# Mutating a minibinder against Chlorella SUMO

The surface this binder covers is an exposed β-strand, the helix beside it and the nearby loops of the small ubiquitin-related modifier (SUMO) from Chlorella. The binder, 93 residues long, lays its third strand along that target strand, with its first helix close by.

Target sequence: MAENDNRNVEDGAPITIKDGNEISFRVKPKTPFQKIFNAYYQKTQQDQNLLKFLFDGQRVRPEETPADLQMEEGDSIDAMINQMGGC

Starting binder: LKLKLKRRRGPPEFFLLLPVPYRSRDGRTRYRFRQQIYIPNDDEEDEEEMLRRAYRDVRRTERILRRNPELLREYRRRMKRLPPGPGYYFFLQ

Here is the predicted structure of the unmutated complex.
């Protein structure tokens, strides 16, 4: 019976996630990406409907966490224009 | 030289204009600024822990700026053009 891990798993030490430009986020590994994305929209003044975020070429969902993606210190997230929304 | 934490508005996120070292082509260590945003989880204990970690970076930033007058001038220029956003910001006093 090994069912005590999901509810009681301690979050790890904070890691740094970069946006490929000059913004970086210091977050714990189990922080939902929704928090990171919200901070990004606010800081860059960009519309959340115009952006998608990729890690290693794959779309990152807001409910996912850096731990879910096995991200390490210094890894990058790419913020990309969703279709031609930036025009 | 002291950086002071000031609240703007919004959630308890902390912002620091952080000098990050890099190795230039000529082999010298130089600095560029990154906009570091610390995002704690939704509990008070995590907020306090994240703030302690942020202050370690603040103290290191103070030392670097003290020793690098050109970098301090760039820091001041950048902070005048501070990106908009909520949260708490570390400002030069």
């Amino acid at each position: 019976m090994a069912e005590n891990d999901n509810r009681n798993v301690e979050d790890g030490a904070p890691i740094t996630i970069k946006d490929g430009n000059e913004i970086s986020f210091r977050v714990k590994p189990k922080t939902p990406f929704q928090k990171i994305f919200n901070a990004y929209y606010q800081k860059t003044q960009q519309d959340q409907n115009l952006l998608k975020f990729l890690f290693d070429g794959q779309r990152v969902r807001p409910e996912e966490t850096p731990a879910d993606l096995q991200m390490e210190e210094g890894d990058s997230i790419d913020a990309m224009i969703n279709q031609m929304g930036g025009c | 030289l002291k950086l002071k934490l000031k609240r703007r508005r919004g959630p308890p996120e902390f912002f620091l204009l952080l000098p990050v070292p890099y190795r230039s082509r000529d082999g010298r260590t130089r600095y560029r600024f990154r906009q570091q945003i610390y995002i704690p989880n939704d509990d008070e204990e995590d907020e306090e822990e994240m703030l302690r970690r942020a202050y370690r970076d603040v103290r290191r930033t103070e030392r670097i700026l003290r020793r690098n007058p050109e970098l301090l001038r760039e820091y001041r220029r950048r902070m005048k053009r501070l990106p908009p956003g909520p949260g708490y910001y570390f400002f030069l006093q």

All structures and binding effects here are computed, and none has been checked by experiment. Each trial mutates the binder and is compared with the baseline, the best design up to that point.

## Trial 1: I37A

Q: What does I37A do in the binder's third strand?

A: Predicted affinity falls sharply. Ile37 forms backbone hydrogen bonds with target Ser24 and Arg26 and rests against target Phe25 and Lys43. With alanine, no reliable binding arrangement emerges, suggesting that strand pairing needs the support of a larger nonpolar side chain.

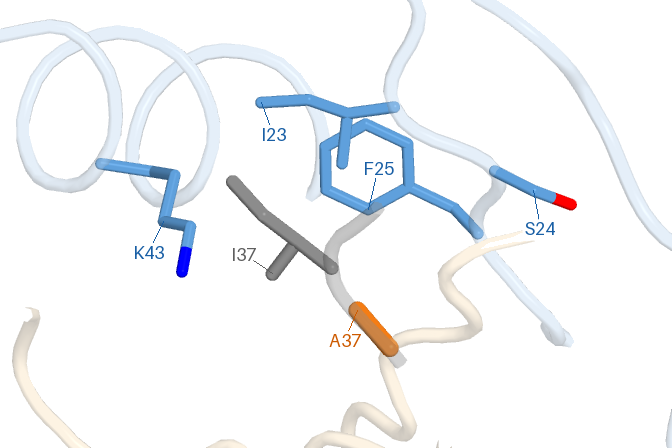
I37A near target Ile23, Ser24, Phe25 and Lys43, with the old side chain gray, the new one orange and target residues blue. The close-ups each come from a single predicted structure, whose polar contacts are dashed; some don't hold up in repeat predictions, and the text doesn't count them.

## Trial 2: Y38H

Q: How does Y38H, one position along, fare?

A: It brings a large predicted loss. Binder Tyr38 lies against target Arg26, and the histidine variant cannot be placed with confidence. An electron-rich tyrosine ring probably suits arginine better than the smaller imidazole does.

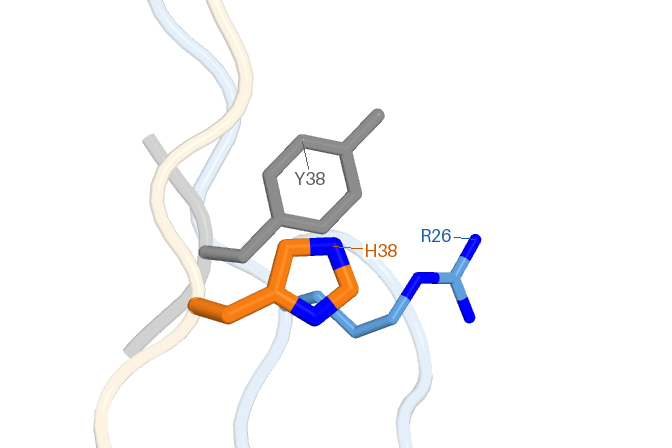
Y38H beside target Arg26.

## Trial 3: D42A

Q: What follows from D42A, in the loop after that strand?

A: The modelled interaction gets much weaker. Binder Asp42 forms a salt bridge with target Lys35, which alanine cannot do. The variant's position on the target becomes uncertain, so this charge pair may help anchor the loop.

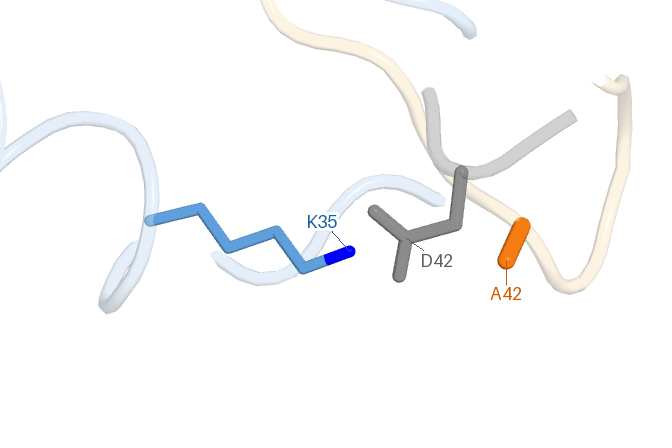
D42A beside target Lys35.

## Trial 4: P40I

Q: What is the effect of P40I in the same loop?

A: It is predicted to be harmless, with no clear benefit. The backbone of binder Pro40 hydrogen-bonds to target Lys35, whereas isoleucine only grazes that residue. The bond appears dispensable, and the baseline keeps proline.

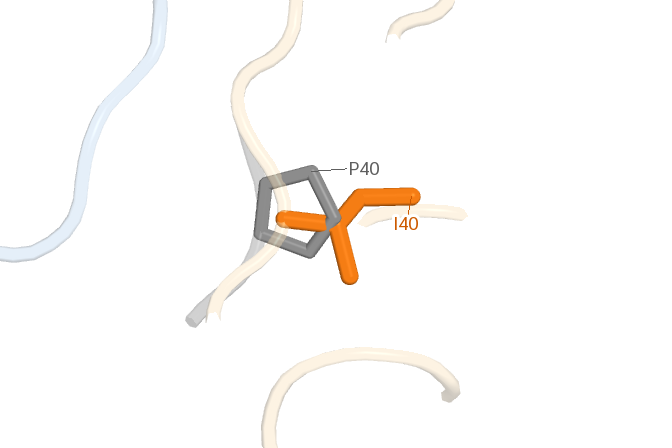
P40I, with no target residue close enough to be drawn.

## Trial 5: I37T

Q: How does the binder respond to I37T?

A: The predicted effect is strongly negative, and no dependable complex is obtained. Threonine branches like isoleucine, but is shorter and brings a hydroxyl toward target Phe25. As with alanine, too little nonpolar bulk is a likely cause.

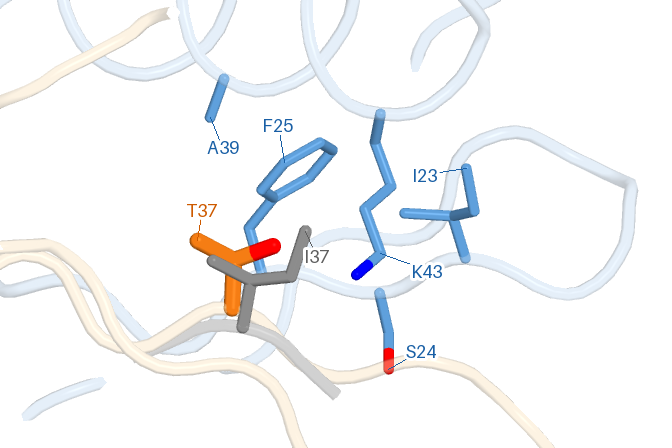
I37T laid onto the earlier design's pose, near target Ile23, Ser24, Phe25, Ala39 and Lys43.

## Trial 6: Y38R

Q: What happens with Y38R?

A: Predicted affinity falls, though less than with histidine. The tyrosine contact with target Arg26 gives way to an uncertain binding arrangement. Like charges may repel here, but the two substitutions together point more broadly to the value of tyrosine's ring.

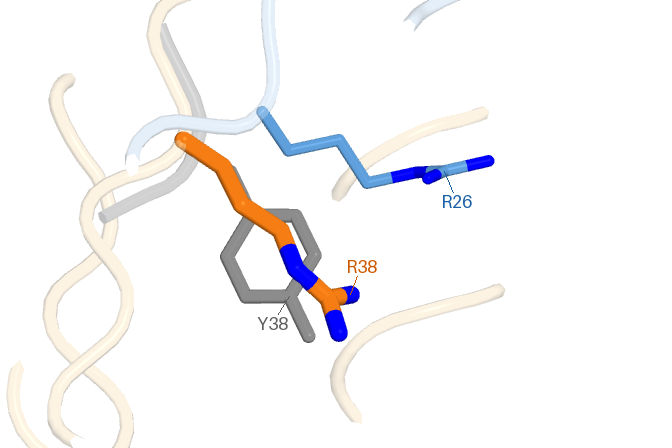
Y38R beside target Arg26.

## Trial 7: E49Q and M50D

Q: What do E49Q and M50D do together in the binder's first helix?

A: They are predicted to be harmful, and the binder's placement becomes unreliable. Glu49 makes a salt bridge with target Lys28, while Met50 nestles against target Pro14, Arg26 and Val27. Removing the charge pair or putting an acid on a partly nonpolar patch could each be costly, and this trial cannot separate them.

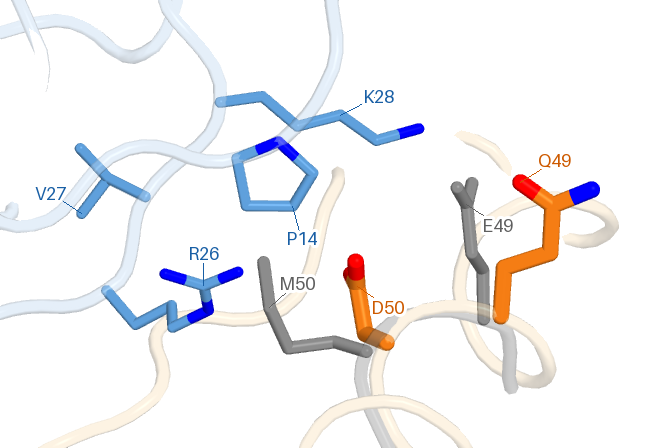
M50D and E49Q laid onto the earlier design's pose, near target Pro14, Arg26, Val27 and Lys28.

## Trial 8: R78L

Q: How does R78L, in the second helix, affect the design?

A: The modelled interaction gets weaker. Binder Arg78 forms a salt bridge with target Glu22, while leucine makes no lasting contact with the target. Losing that attraction is the likely explanation.

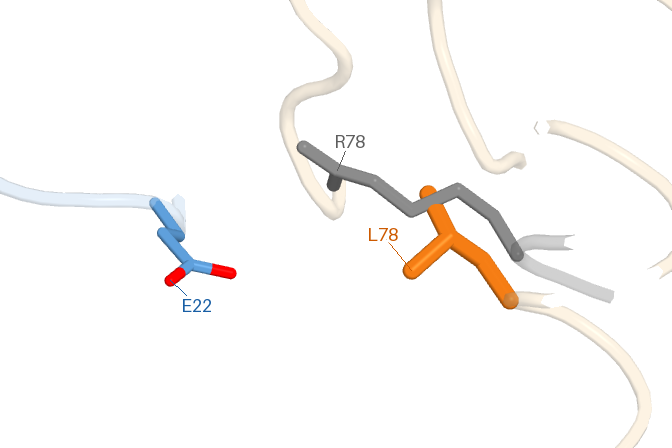
R78L beside target Glu22.

## Trial 9: Y55E

Q: What comes of Y55E in the first helix?

A: The result is a predicted gain, and Y55E enters the baseline. Neither residue touches the target consistently. Elsewhere, binder Arg34 gains contact with target Ser24 and loses its hydrogen bond to the backbone of target Asn21, while binder Met50 leaves target Arg26. These shifts do not clearly explain the gain.

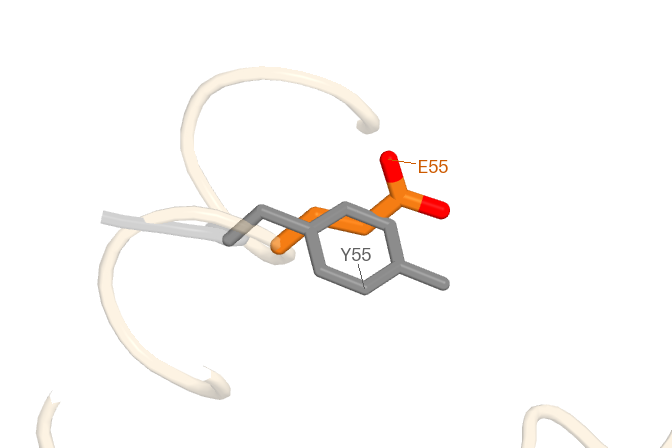
Y55E, with no target residue close enough to be drawn.

## Trial 10: E13N

Q: What does the loop mutation E13N do?

A: Predicted affinity rises, so E13N joins Y55E in the baseline. Both side chains only brush target Ala39, which suggests an indirect effect. Binder Arg34 gains hydrogen bonds to the backbone of target Asn21 and Ile23, and binder Gln36 settles against target Arg26. Binder Pro40 loses its bond to target Lys35, again suggesting it is dispensable.

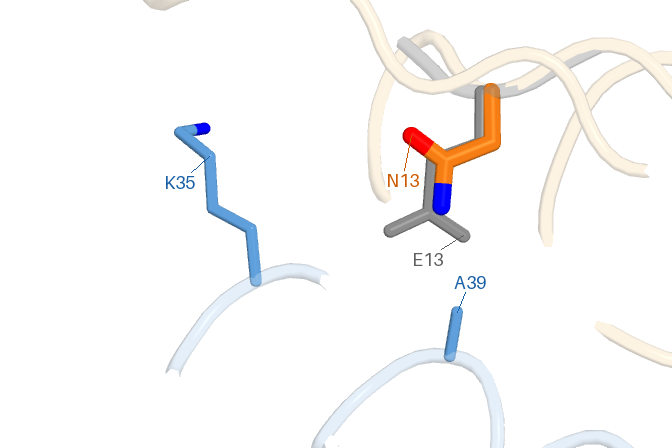
E13N near target Lys35 and Ala39.

## Trial 11: F15L

Q: How does F15L fare in the second strand?

A: The predicted effect is negative. Leucine still touches target Lys43, as phenylalanine does, but a flat ring may cover the lysine's long side chain better. Binder Arg34 also loses its bond to the backbone of target Ile23, although binder Met50 gains contact with target Val27.

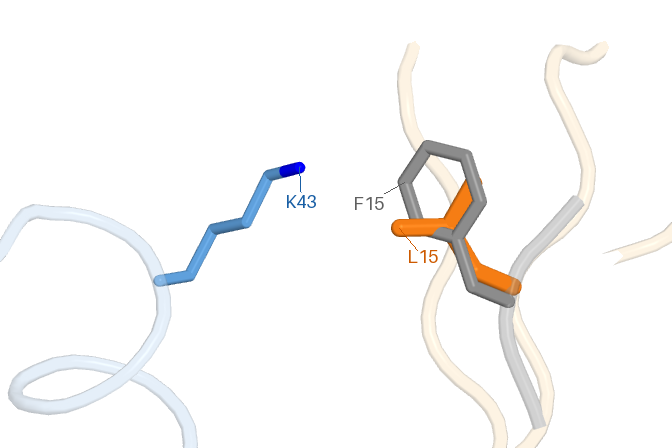
F15L beside target Lys43.

## Trial 12: I39T and E49Q

Q: What happens when I39T is combined with E49Q?

A: Predicted affinity falls steeply, and no trustworthy complex emerges. Binder Ile39 sits among target Phe25, Val27, Lys35 and Ile36, with its backbone bonded to target Arg26. Threonine seems too small and polar for this largely hydrophobic site. However, E49Q also removes the salt bridge to target Lys28, along with a possible repulsion from target Glu10, so neither mutation can be blamed alone.

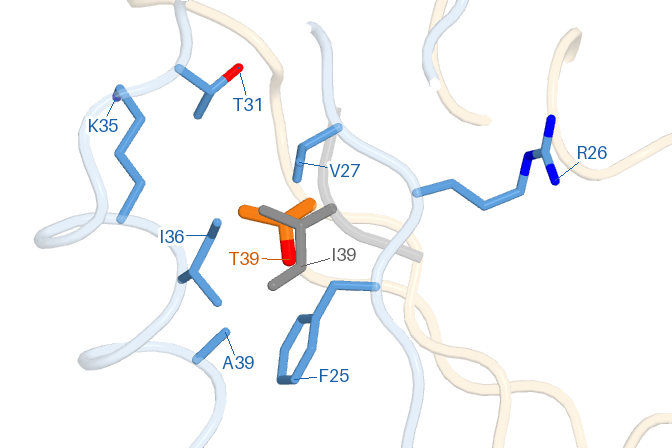
I39T among target Phe25, Arg26, Val27, Thr31, Lys35, Ile36 and Ala39.

## Trial 13: I37M

Q: What is the outcome of I37M?

A: It gives a predicted loss, milder than with alanine or threonine. Methionine preserves the strand pairing and the contact with target Phe25, but trades target Lys43 for Ala39. Among other shifts, binder Arg34 loses its bonds to the target backbone and binder Gln36 leaves target Arg26. All three substitutions fit a site that prefers both isoleucine's nonpolar bulk and its branched shape.

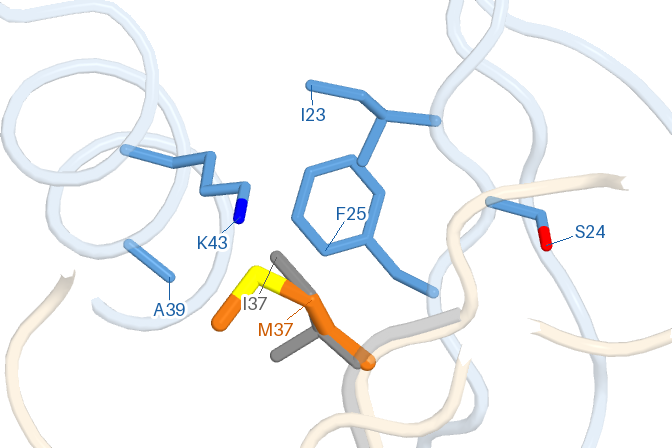
I37M near target Ile23, Ser24, Phe25, Ala39 and Lys43.

## Trial 14: F15Y

Q: What difference does F15Y make?

A: Predicted affinity is essentially unchanged, and the baseline keeps phenylalanine. Tyrosine maintains the contact with target Lys43, though binder Gln36 slips away from target Arg26. Taken with F15L, this suggests that the aromatic ring matters and an added hydroxyl is tolerated.

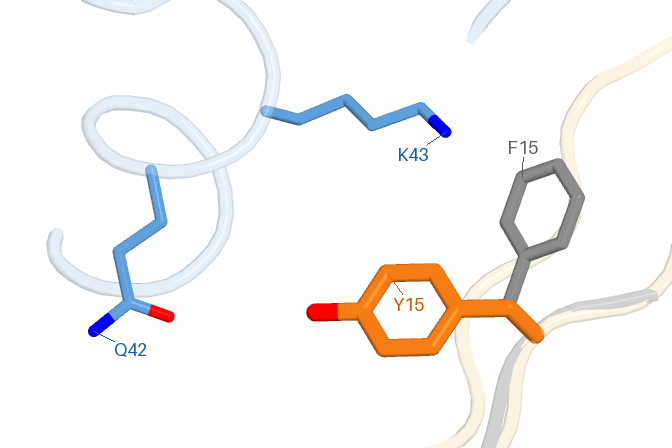
F15Y near target Gln42 and Lys43.

## Trial 15: Q36E

Q: How does Q36E play out in the third strand?

A: The modelled interaction gets weaker. Binder Gln36 hydrogen-bonds to target Ser24 and leans on target Arg26. Glutamate adds a salt bridge with that arginine but loses the serine bond. An extra charge pair apparently does not make up for the neutral amide's fit.

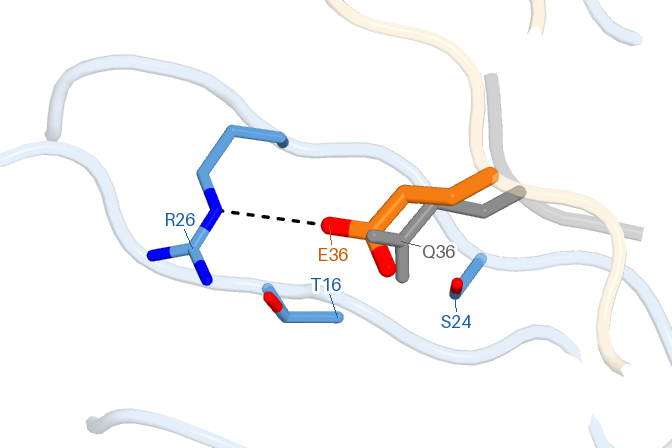
Q36E near target Thr16, Ser24 and Arg26.

## Trial 16: D42E

Q: What does D42E do to the design?

A: It is predicted to be harmful, though less so than alanine. Glutamate keeps the charge but hardly reaches target Lys35, and the salt bridge disappears. Binder Arg34 also loses its bond to target Ile23. The position seems to need both aspartate's charge and its shorter length.

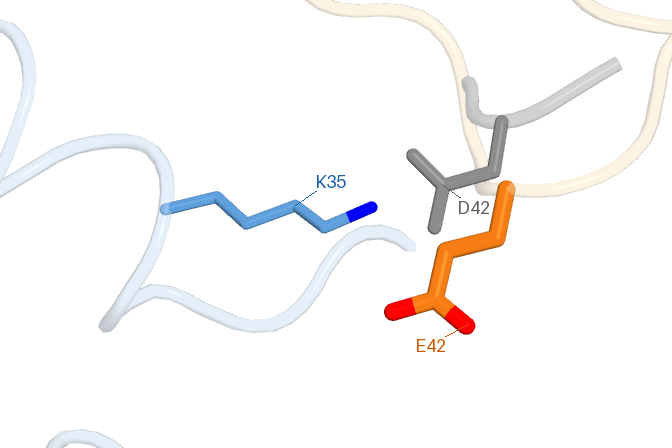
D42E beside target Lys35.

## Trial 17: Q35W

Q: What results from Q35W in the third strand?

A: Predicted affinity falls. Tryptophan retains glutamine's backbone bonds to target Glu22 and Ser24 and its contact with target Ile23, and also reaches target Lys43. Yet binder Arg34 loses its bonds to the target backbone, and binder Gln36 leaves target Arg26. The bulky ring may unsettle its neighbours.

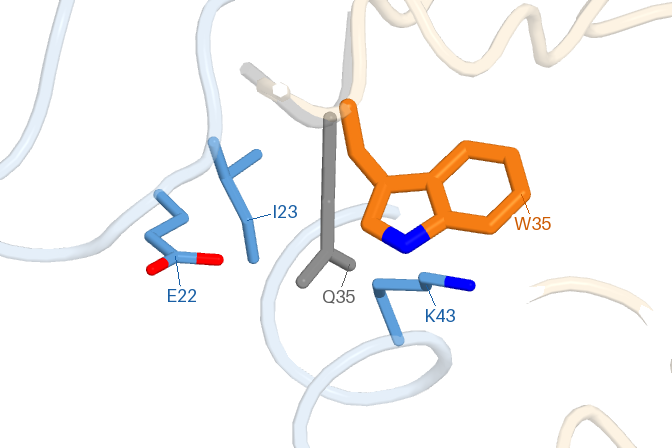
Q35W near target Glu22, Ile23 and Lys43.

## Trial 18: Q36R

Q: How does Q36R compare with the baseline?

A: The predicted effect is strongly negative. Arginine keeps the hydrogen bond to target Ser24 but loses contact with target Arg26, plausibly through repulsion. Binder Arg34 also loses target Lys18 and its bond to target Ile23. Neutral glutamine engages both the serine and the arginine, which neither charged replacement manages.

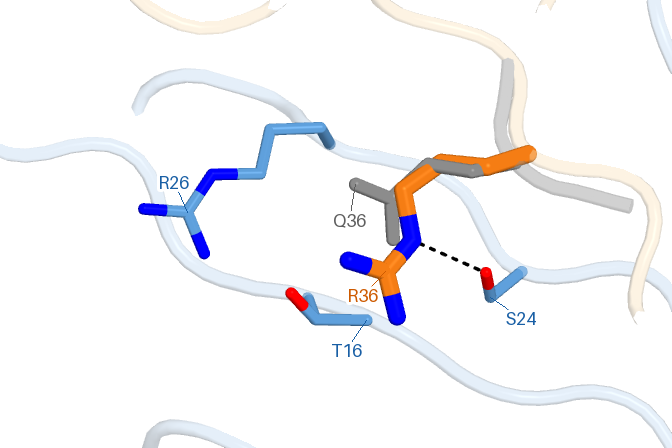
Q36R near target Thr16, Ser24 and Arg26.

## Trial 19: P12G and R53D

Q: What do P12G, in a loop, and R53D, in the first helix, do together?

A: The modelled interaction gets stronger, and both enter the baseline. Binder Arg53 holds a positive charge near target Arg26, whereas aspartate forms a salt bridge with it and still touches target Pro14. Binder Gln35 also gains target Lys43, and binder Met50 gains target Val27. Position 12 has no lasting target contact either way. The charge reversal is the likelier cause, but it is not tested alone.

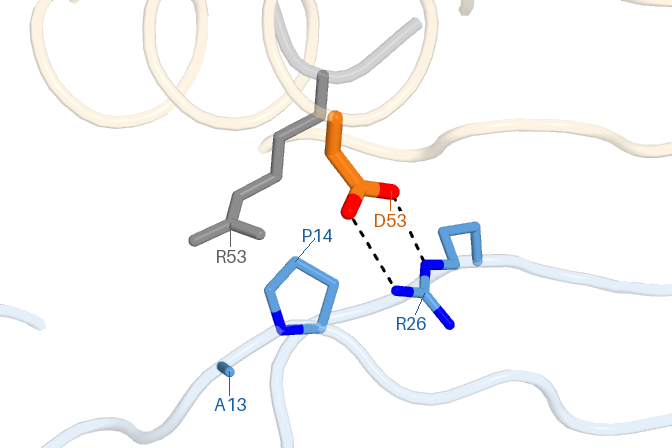
R53D near target Ala13, Pro14 and Arg26.

## The resulting design

The best design carries Y55E, E13N, P12G and R53D. Its interface is modelled with confidence, and it shows a large predicted gain over the start.

Final binder: LKLKLKRRRGPGNFFLLLPVPYRSRDGRTRYRFRQQIYIPNDDEEDEEEMLRDAERDVRRTERILRRNPELLREYRRRMKRLPPGPGYYFFLQ

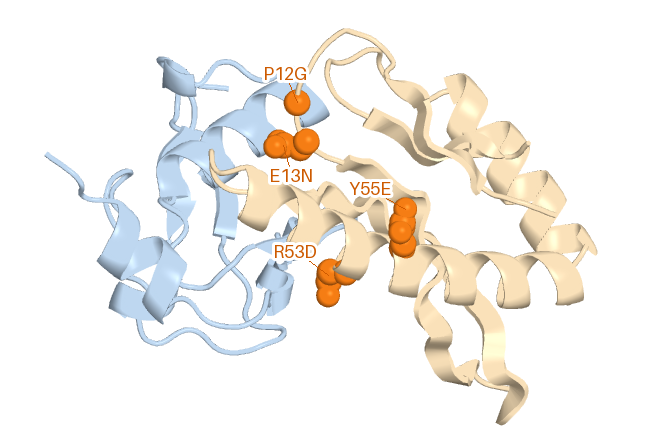
The whole final complex, with the target pale blue, the binder pale orange and side chains that differ from the start as orange spheres.

## What this target wants from a binder

The predictions favor a strand whose backbone pairs with target Glu22, Ser24 and Arg26 through binder positions 35, 37 and 39. Isoleucine suits position 37, against target Phe25. Binder Ile39 and Met50 extend the nonpolar contact to target Val27, though each is mutated only alongside E49Q. Tyrosine at 38 and neutral glutamine at 36 suit target Arg26, an aromatic ring at 15 suits target Lys43, and position 35 does better with glutamine than tryptophan.

Around this core, the predictions favor well-placed opposite charges: binder Asp42 for target Lys35 and binder Arg78 for target Glu22. Binder Asp46 and Glu49 meet target Lys28, and binder Asp53 meets target Arg26, but their individual contributions are not isolated. Glu55 and Asn13 in the binder are favored too, for reasons their own contacts leave unexplained.

The models discourage small or polar residues in the hydrophobic core, positive charges near target Arg26, and a longer acid at position 42. They also warn against adding a salt bridge or a bulky ring at the expense of existing hydrogen bonds.